Client: The target is a DUF4037 domain-containing protein from Halobacillus: MCLYDKAVKMAACYQENQKVEAVILAGSVSRKVDDHHSDVELHVLWKEPPKDQDRMDPVNKGKNTLHTFYPYEDGEWSETYRDKNGVKFEISSFLTTTITEVTADVKEKLDTSYEKQCLLAAIQDGEALFGHPLVGRLKQDLAVYPHALAEKMILEHMDFGSPWNSRKALLEREDWLMYYSVICQVHRHLFGILHGLNRLYVKHPSFKWMSDTLQQMPAAPDQMAERVTHVFQGTPVQALQETEILVEEVIRLVEACGFKNAPAAGAGSSAEGSIFYNHEKSMGKA

The starting minibinder is: VARKGLSKRKLARLEREAIGEGKEELQELLDEQAERRGLTPEQEREKFERAAAVVEENAREYFRS

Modelled complex:
Amino acid sequence: MCLYDKAVKMAACYQENQKVEAVILAGSVSRKVDDHHSDVELHVLWKEPPKDQDRMDPVNKGKNTLHTFYPYEDGEWSETYRDKNGVKFEISSFLTTTITEVTADVKEKLDTSYEKQCLLAAIQDGEALFGHPLVGRLKQDLAVYPHALAEKMILEHMDFGSPWNSRKALLEREDWLMYYSVICQVHRHLFGILHGLNRLYVKHPSFKWMSDTLQQMPAAPDQMAERVTHVFQGTPVQALQETEILVEEVIRLVEACGFKNAPAAGAGSSAEGSIFYNHEKSMGKA
Amino acid sequence: VARKGLSKRKLARLEREAIGEGKEELQELLDEQAERRGLTPEQEREKFERAAAVVEENAREYFRS
């Protein structure tokens, strides 16, 4: 029985509880990038808070071995368990209203929290195993990525931090731990910019599945997945040279798309000002 | 009157100018990449068309919002 079939079987156990409004397959199985290391990740949406017994009934019915069982914290109940074949299930339970609140936080309040974005991305990319009408409505809401969110993501990530300005000294001094920490952080900023530019919710806080994500980005440096791989497999000099080229290309893409930046792109500290289109020429200004 | 808004005609002109400028910048970037990385004319055209759609969408969202 493949991981998908196991997910469907366990979803039926959750579906039996009248409090459950949806079960959503998430993670690598839903994104079709699963391997023998993959877990089955299920998001369960509840119309009322589950009691401990509501959460344990599927575990017991499947004769699974419980590994973790966490109380409500940060809008979520979570547990992990294994079936008789050793397949790990990760269950994340939310009130349906929590999902709509997180959606509003991100889309209306422009909260760029990666934790919140990852939850929305999981629902957007996930497959409903139960509660298809509800999940369909949630996906429709997520399909509209606000322009203001794109602007905020780009603006927040254009500040690479002051250590970037010391990159040549770090390389020359062979301060490798700080050097590669700076390189890694700049690349994380580049991905943040690209998610805003291409209007994609962040799928993982450390950007797992980089190649698949980049394939969904029409506005991105050419062959960026291969080039980032080379940054971390090449010499330290090649790593810096390629990183600087990627930074230039991403900034030019941002500018081409109308998000013109003040001169401080890549500078440390606070960057002030809007990166919107410049349209100051007006006949009415006479 | 001190309103920030411009006439519909002026906004449409600014949108067209922004799209044209953005596509020019995009073309320059892709020409450099094609020379540096060996893109075929077809590969370059395909990449331009994909990214140009983003240029157009962003201009529409900015000037019509």
């Amino acid at each position: 029985m493949c991981l998908y079939d196991k997910a469907v079987k366990m979803a039926a156990c959750y579906q039996e509880n009248q409090k459950v409004e949806a079960v959503i397959l998430a993670g690598s199985v839903s994104r079709k990038v699963d391997d023998h290391h993959s877990d089955v990740e299920l998001h369960v949406l509840w119309k009322e808070p589950p009691k401990d017994q509501d959460r344990m009934d599927p575990v017991n019915k499947g004769k699974n071995t419980l590994h973790t069982f966490y109380p409500y914290e940060d809008g979520e109940w979570s547990e992990t368990y294994r079936d008789k074949n050793g397949v790990k299930f990760e269950i994340s339970s939310f009130l349906t209203t929590t999902i709509t609140e997180v959606t509003a936080d991100v889309k209306e309040k422009l909260d760029t929290s990666y934790e919140k974005q990852c939850l929305l991305a999981a629902i957007q990319d996930g497959e409903a195993l139960f509660g298809h009408p509800l999940v369909g409505r949630l996906k429709q809401d997520l399909a509209v990525y606000p322009h203001a969110l794109a602007e905020k993501m780009i603006l927040e990530h254009m500040d690479f931090g002051s250590p970037w300005n010391s990159r040549k000294a770090l390389l020359e001094r062979e301060d490798w731990l700080m050097y590669y920490s700076v390189i890694c952080q700049v690349h994380r900023h580049l991905f943040g910019i690209l998610h805003g530019l291409n209007r994609l919710y962040v799928k993982h806080p450390s950007f797992k599945w980089m190649s698949d994500t980049l394939q969904q980005m029409p506005a991105a440096p050419d062959q960026m997945a291969e080039r980032v791989t080379h940054v971390f497999q090449g010499t330290p000099v090649q790593a810096l040279q390629e990183t600087e080229i990627l930074v230039e290309e991403v900034i030019r893409l941002v500018e081409a798309c109308g998000f013109k930046n003040a001169p401080a792109a890549g500078a440390g500290s606070s960057a002030e000002g809007s990166i919107f289109y410049n349209h100051e020429k007006s006949m009415g200004k006479a | 009157v001190a309103r920030k808004g411009l006439s519909k005609r002026k906004l449409a002109r600014l949108e067209r100018e922004a799209i044209g400028e953005g596509k020019e910048e995009l073309q320059e970037l892709l020409d450099e990449q094609a020379e540096r990385r060996g893109l075929t004319p077809e590969q370059e055209r395909e990449k331009f068309e994909r990214a140009a759609a983003v240029v157009e969408e962003n201009a529409r969202e900015y000037f019509r919002s």

Consultant: Every structure and change in binding here is predicted rather than measured.

Client: The first step puts Leu14Val and Leu29Ser into the binder. What happens?

Consultant: The pair is predicted to destabilize the complex and is dropped. In the baseline, Leu14 rests against target His279, and Leu29 against target Glu249, Arg252 and Leu253. The variant has no reliable pose, but smaller side chains plausibly leave these patches less well covered.

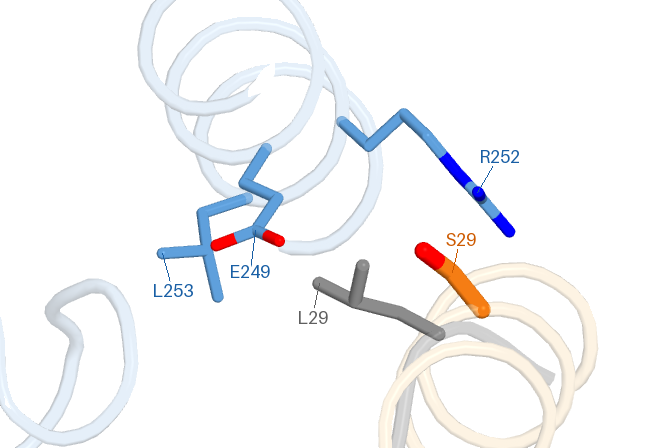
Leu29Ser overlaid on the earlier pose near target Glu249, Arg252 and Leu253, with the old side chain gray, the new one orange and the target blue. Each close-up shows one of several predicted models, with close polar atoms joined by dashes; only those that persist from model to model count as bonds in the text.

Client: What about Gln33Ser with Arg50Glu?

Consultant: Predicted stability is about unchanged, so the baseline stays. Gln33 gives up its hydrogen bond to target Glu249, and Arg50 its bond to the backbone of target Gln215. At target Asp222, binder Lys47 loses a salt bridge while binder Leu39 gains contact. The contacts do not explain why these losses cost so little.

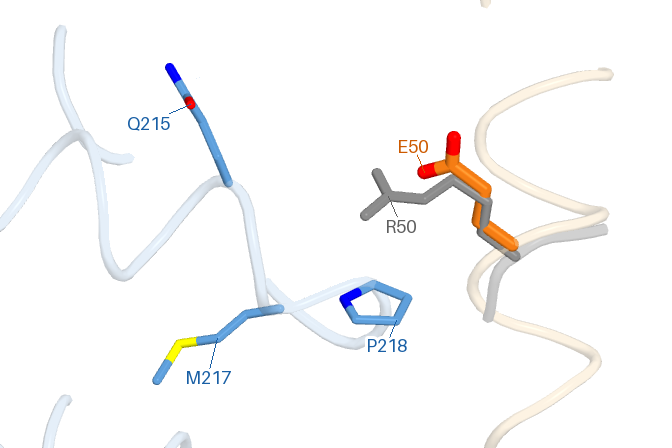
Arg50Glu beside target Gln215, Met217 and Pro218.

Client: And Lys10Leu with Arg36His?

Consultant: These are predicted to destabilize the complex, and neither is kept. Lys10 has no steady partner, whereas Arg36 forms a salt bridge with target Glu249. The variant's placement is uncertain, though a shorter, mostly neutral histidine would probably lose that bridge.

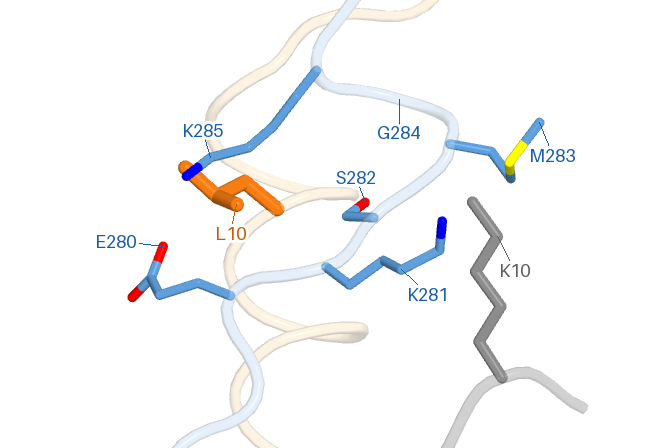
Lys10Leu overlaid on the earlier pose near target Glu280, Ser282 and Met283.

Client: How do Arg37Asp and Tyr62Phe fare?

Consultant: Destabilization is predicted, so the baseline holds. Arg37 pairs with target Asp222 and hydrogen-bonds to Gln223, while binder Tyr62 lies against target Phe276 and Tyr277. No dependable pose emerges. Aspartate might repel Asp222, but its effect cannot be separated from the loss of the tyrosine hydroxyl.

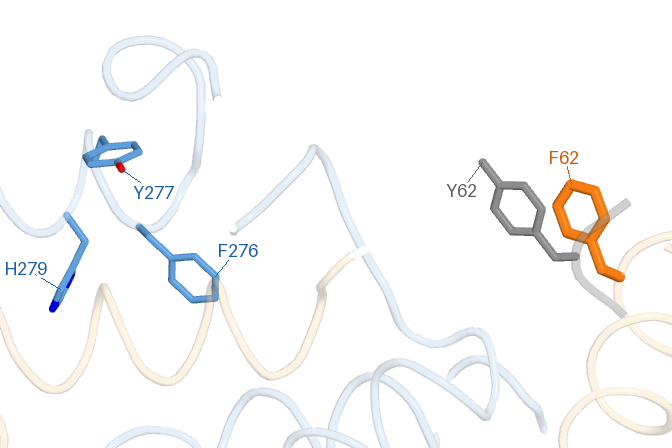
Tyr62Phe beside target Phe276, Tyr277 and His279.

Client: What do Leu14Asp and Leu29Tyr do?

Consultant: They leave predicted stability much the same and are not adopted. Asp14 loses touch with target His279. Tyr29 keeps leucine's packing partners and adds a hydrogen bond to target Glu249, while binder Gln33 loses its own. Position 29 appears to have room for a ring.

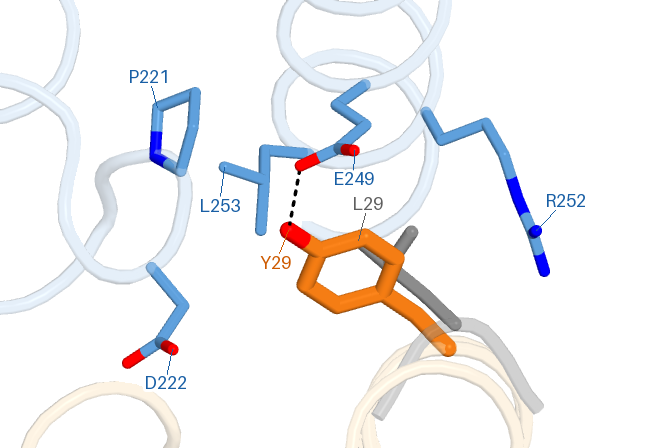
Leu29Tyr beside target Glu249, Arg252 and Leu253.

Client: What about Glu25Asp with Glu32Arg?

Consultant: This step is predicted to destabilize the complex and is set aside. Glu25 forms a salt bridge with target Lys260, and Glu32 with target Arg252. The variant cannot be placed reliably, but setting one arginine opposite another likely turns attraction into repulsion.

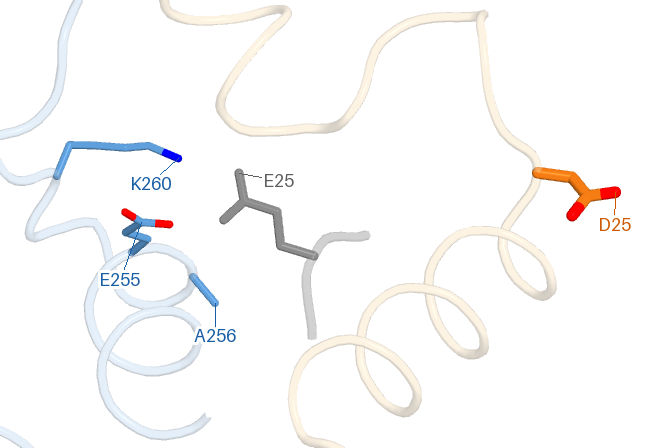
Glu25Asp overlaid on the earlier pose near target Glu255, Ala256 and Lys260.

Client: And Lys10Glu with Glu44Lys?

Consultant: Together they are predicted to stabilize the complex, and both enter the baseline. Neither position, one on each binder helix, touches the target steadily before or after, so direct contacts offer no explanation.

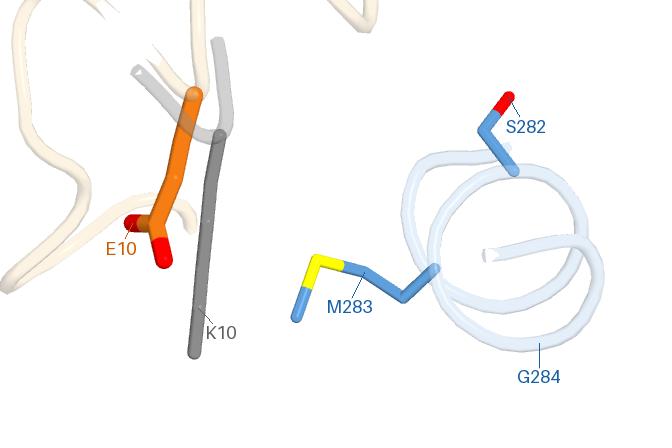
Lys10Glu near target Ser282, Met283 and Gly284.

Client: What comes of Leu14Tyr with Tyr62Phe?

Consultant: The prediction is a destabilized complex, so both are dropped. Tyr14 sits more firmly against target Ser282 than leucine does. Phe62 still meets target Tyr277 but loses the packing and hydrogen bond that Tyr62 makes with target His279 in this baseline. Binder Glu61 also loses its bridge to target Arg199. Both steps containing Phe62 suggest that the hydroxyl matters, though neither isolates it.

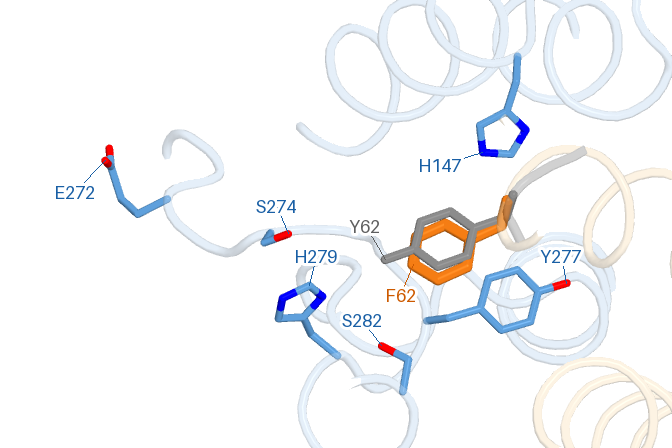
Tyr62Phe beside target Tyr277, His279 and Ser282.

Client: How about Glu25Asp with Asn58Ser?

Consultant: This pair is predicted to stabilize the complex and is carried forward. Asp25 keeps the bridge to target Lys260 but loses a hydrogen bond to the Ala256 backbone. On the second helix, position 58 leaves target Arg199 and Phe259 to nestle against Cys257 and bond to its backbone. That fit may outweigh the binder's lost contacts with target Tyr277. Since Asp25 is tolerated here, Glu32Arg looks the likelier cause of the earlier setback.

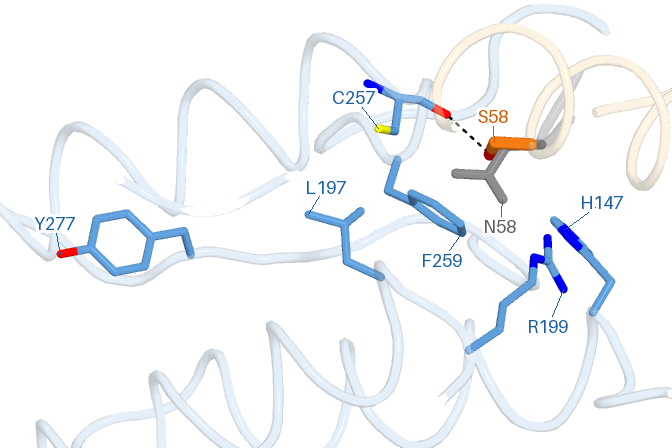
Asn58Ser among target Arg199, Cys257 and Phe259.

Client: What happens with Val1Trp and Gln33Arg?

Consultant: A large destabilization is predicted, and the baseline stays. Val1 has no lasting contact, while Gln33 hydrogen-bonds to target Glu249. Without a trustworthy pose, I can only suggest that arginine is too long here or is repelled by nearby target Arg227.

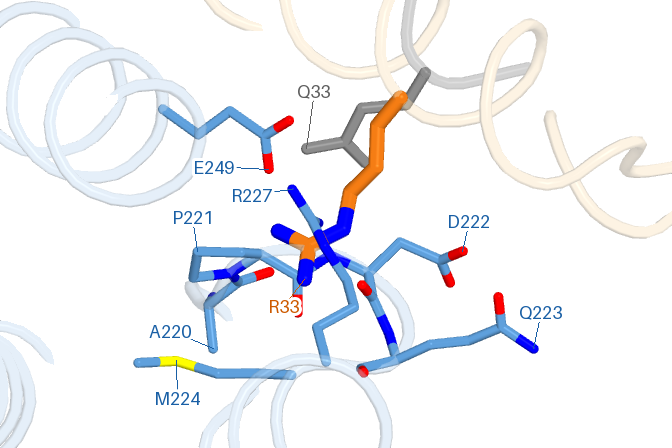
Gln33Arg overlaid on the earlier pose near target Asp222, Arg227 and Glu249.

Client: And Arg50Phe with Val54Leu?

Consultant: They are predicted to destabilize the complex severely and are discarded. In the baseline, Arg50 bonds to the backbone of target Gln215, and Val54 fits against target Pro218 and Ala219. Phenylalanine cannot make that bond and leucine may crowd the loop, although the new arrangement is unresolved.

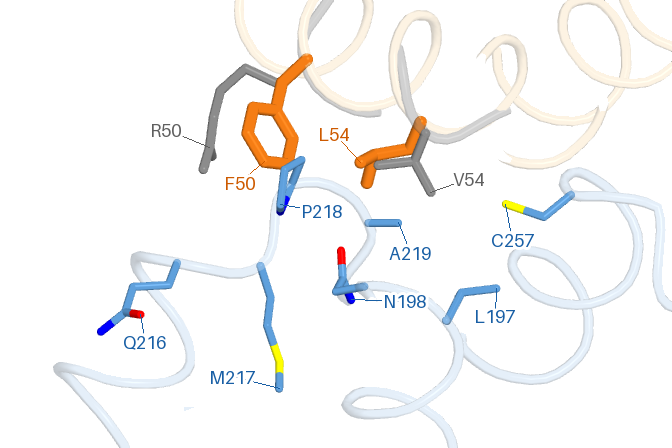
Val54Leu and Arg50Phe overlaid on the earlier pose near target Pro218, Ala219 and Cys257.

Client: What about Gln33Tyr with Arg50Glu?

Consultant: Strong destabilization is predicted, so neither stays. There is no convincing pose, and the hydrogen bonds to target Glu249 and Gln215 are both at risk. Arg50Glu is tolerated alongside the small Ser33, which points toward tyrosine's bulk, though that comparison involves a different baseline.

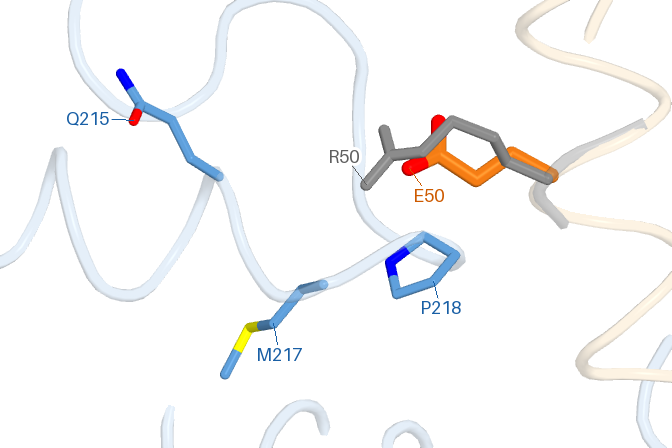
Arg50Glu overlaid on the earlier pose near target Gln215, Met217 and Pro218.

Client: How do Glu21Leu and Asp25Leu fare?

Consultant: These mutations are predicted to stabilize the complex and join the baseline. Position 21, previously without a steady partner, now lies against target His279. Leu25 trades the bridge to target Lys260 for packing across Glu255, Ala256 and Ile275. The binder shifts, and its Arg3, Leu14 and Glu17 engage target Glu280, Met283 and His279, respectively. Burying nonpolar surface probably repays the loss of the charge pair.

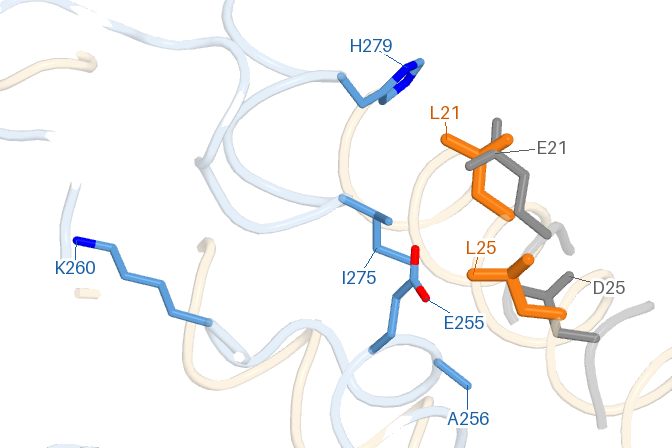
Asp25Leu and Glu21Leu beside target Glu255, Ala256, Ile275 and His279.

Client: What do Arg50Gln and Ser58Asn do?

Consultant: They are predicted to destabilize the complex greatly and are not kept. Gln50 still touches target Pro218 but loses the bond to Gln215. Asn58 regains target Arg199 and Phe259 while still bonding to Cys257, yet binder Glu57 loses its bridge to Arg199. The new contacts may not cover those losses.

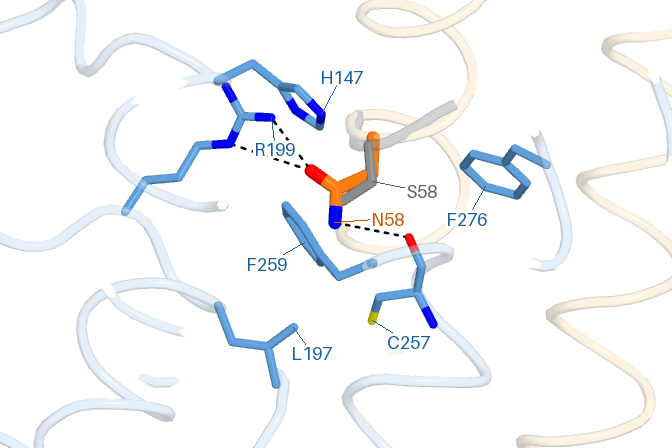
Ser58Asn among target Arg199, Cys257 and Phe259.

Client: And Ala59Ile with Glu61Asn?

Consultant: The complex is predicted to be sharply destabilized, leaving the baseline in place. Position 59 moves from target Phe276 to Cys257, while Asn61 stays against target His147. Binder Arg3, Leu14 and Glu17 lose their recently gained interactions, perhaps because the bulkier isoleucine nudges the binder out of line.

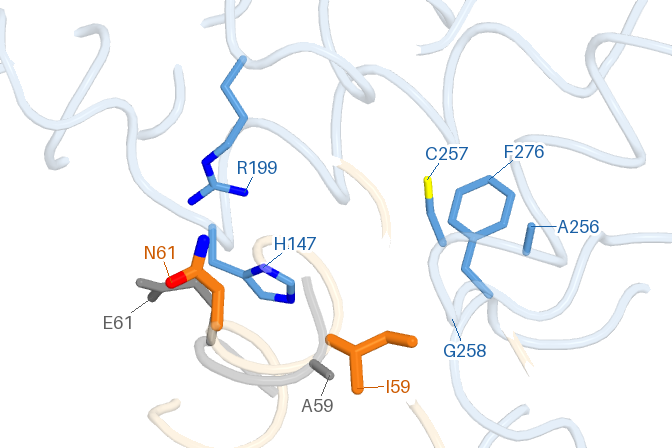
Ala59Ile and Glu61Asn near target His147, Cys257 and Phe276.

Client: What about Glu17Met with Arg36Lys?

Consultant: This step is predicted to destabilize the complex heavily and is dropped. Methionine cannot reproduce Glu17's hydrogen bond to target His279, and lysine may reach target Glu249 less well than Arg36 does. With no reliable pose, both explanations are tentative.

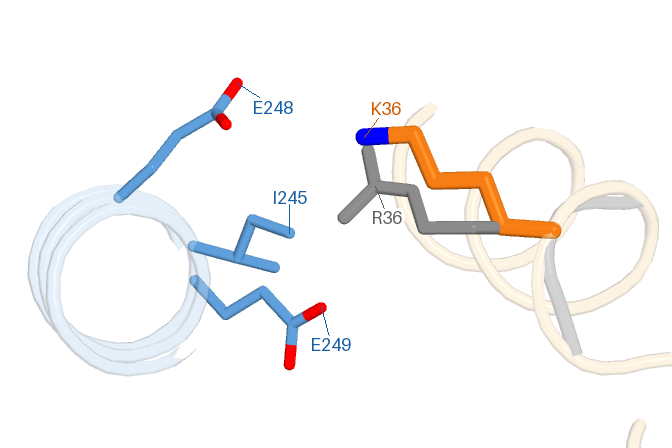
Arg36Lys overlaid on the earlier pose near target Ile245, Glu248 and Glu249.

Client: And Glu17Asp with Leu29Ile?

Consultant: Marked destabilization is predicted, so the baseline stands. Asp17 keeps its bond to target His279. Ile29 still meets target Arg252 and Leu253 but loses Glu249. Branching near the backbone may fit poorly, though such modest contact changes hardly explain so large an effect.

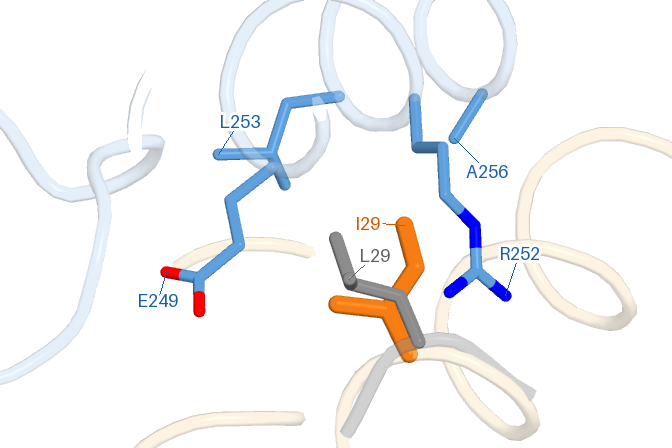
Leu29Ile beside target Glu249, Arg252 and Leu253.

Client: Which design is best overall?

Consultant: The one carrying Lys10Glu, Glu21Leu, Glu25Leu, Glu44Lys and Asn58Ser, which is predicted to form a far more stable complex than the starting design: VARKGLSKRELARLEREAIGLGKELLQELLDEQAERRGLTPEQKREKFERAAAVVEESAREYFRS

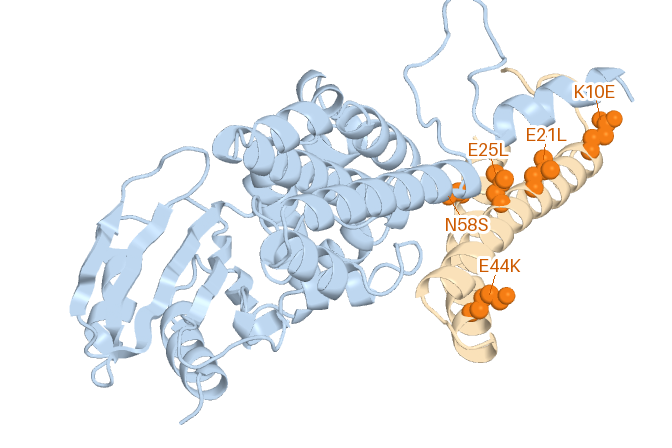
The final complex, with the target pale blue, the binder pale orange and side chains that differ from the start as orange spheres.

Client: So what does this target want from a binder?

Consultant: The mutations come in pairs, so individual preferences are inferences. On the first helix, the predictions favor leucines at 21, 25 and 29, covering target His279, Ile275, Ala256 and Leu253. Polar partners flank them: binder Glu17 for target His279, Glu32 for target Arg252, Gln33 and Arg36 for target Glu249, and Arg37 for target Asp222.

On the second helix, they favor Arg50 reaching the backbone of target Gln215, and compact Val54, Ser58 and Ala59 against target Pro218, Cys257 and Phe276. Binder Glu57 supplies a negative charge for target Arg199, and Tyr62 offers a ring to target Phe276 and Tyr277 and a hydrogen bond to Glu280.

The predictions argue against reversing the binder's charges at 32 or 37, adding bulk at 33, 54 or 59, placing serine at 29, or removing the hydroxyl at 62. Even the mild-looking Leu29Ile and Arg36Lys appear in pairs with large predicted losses.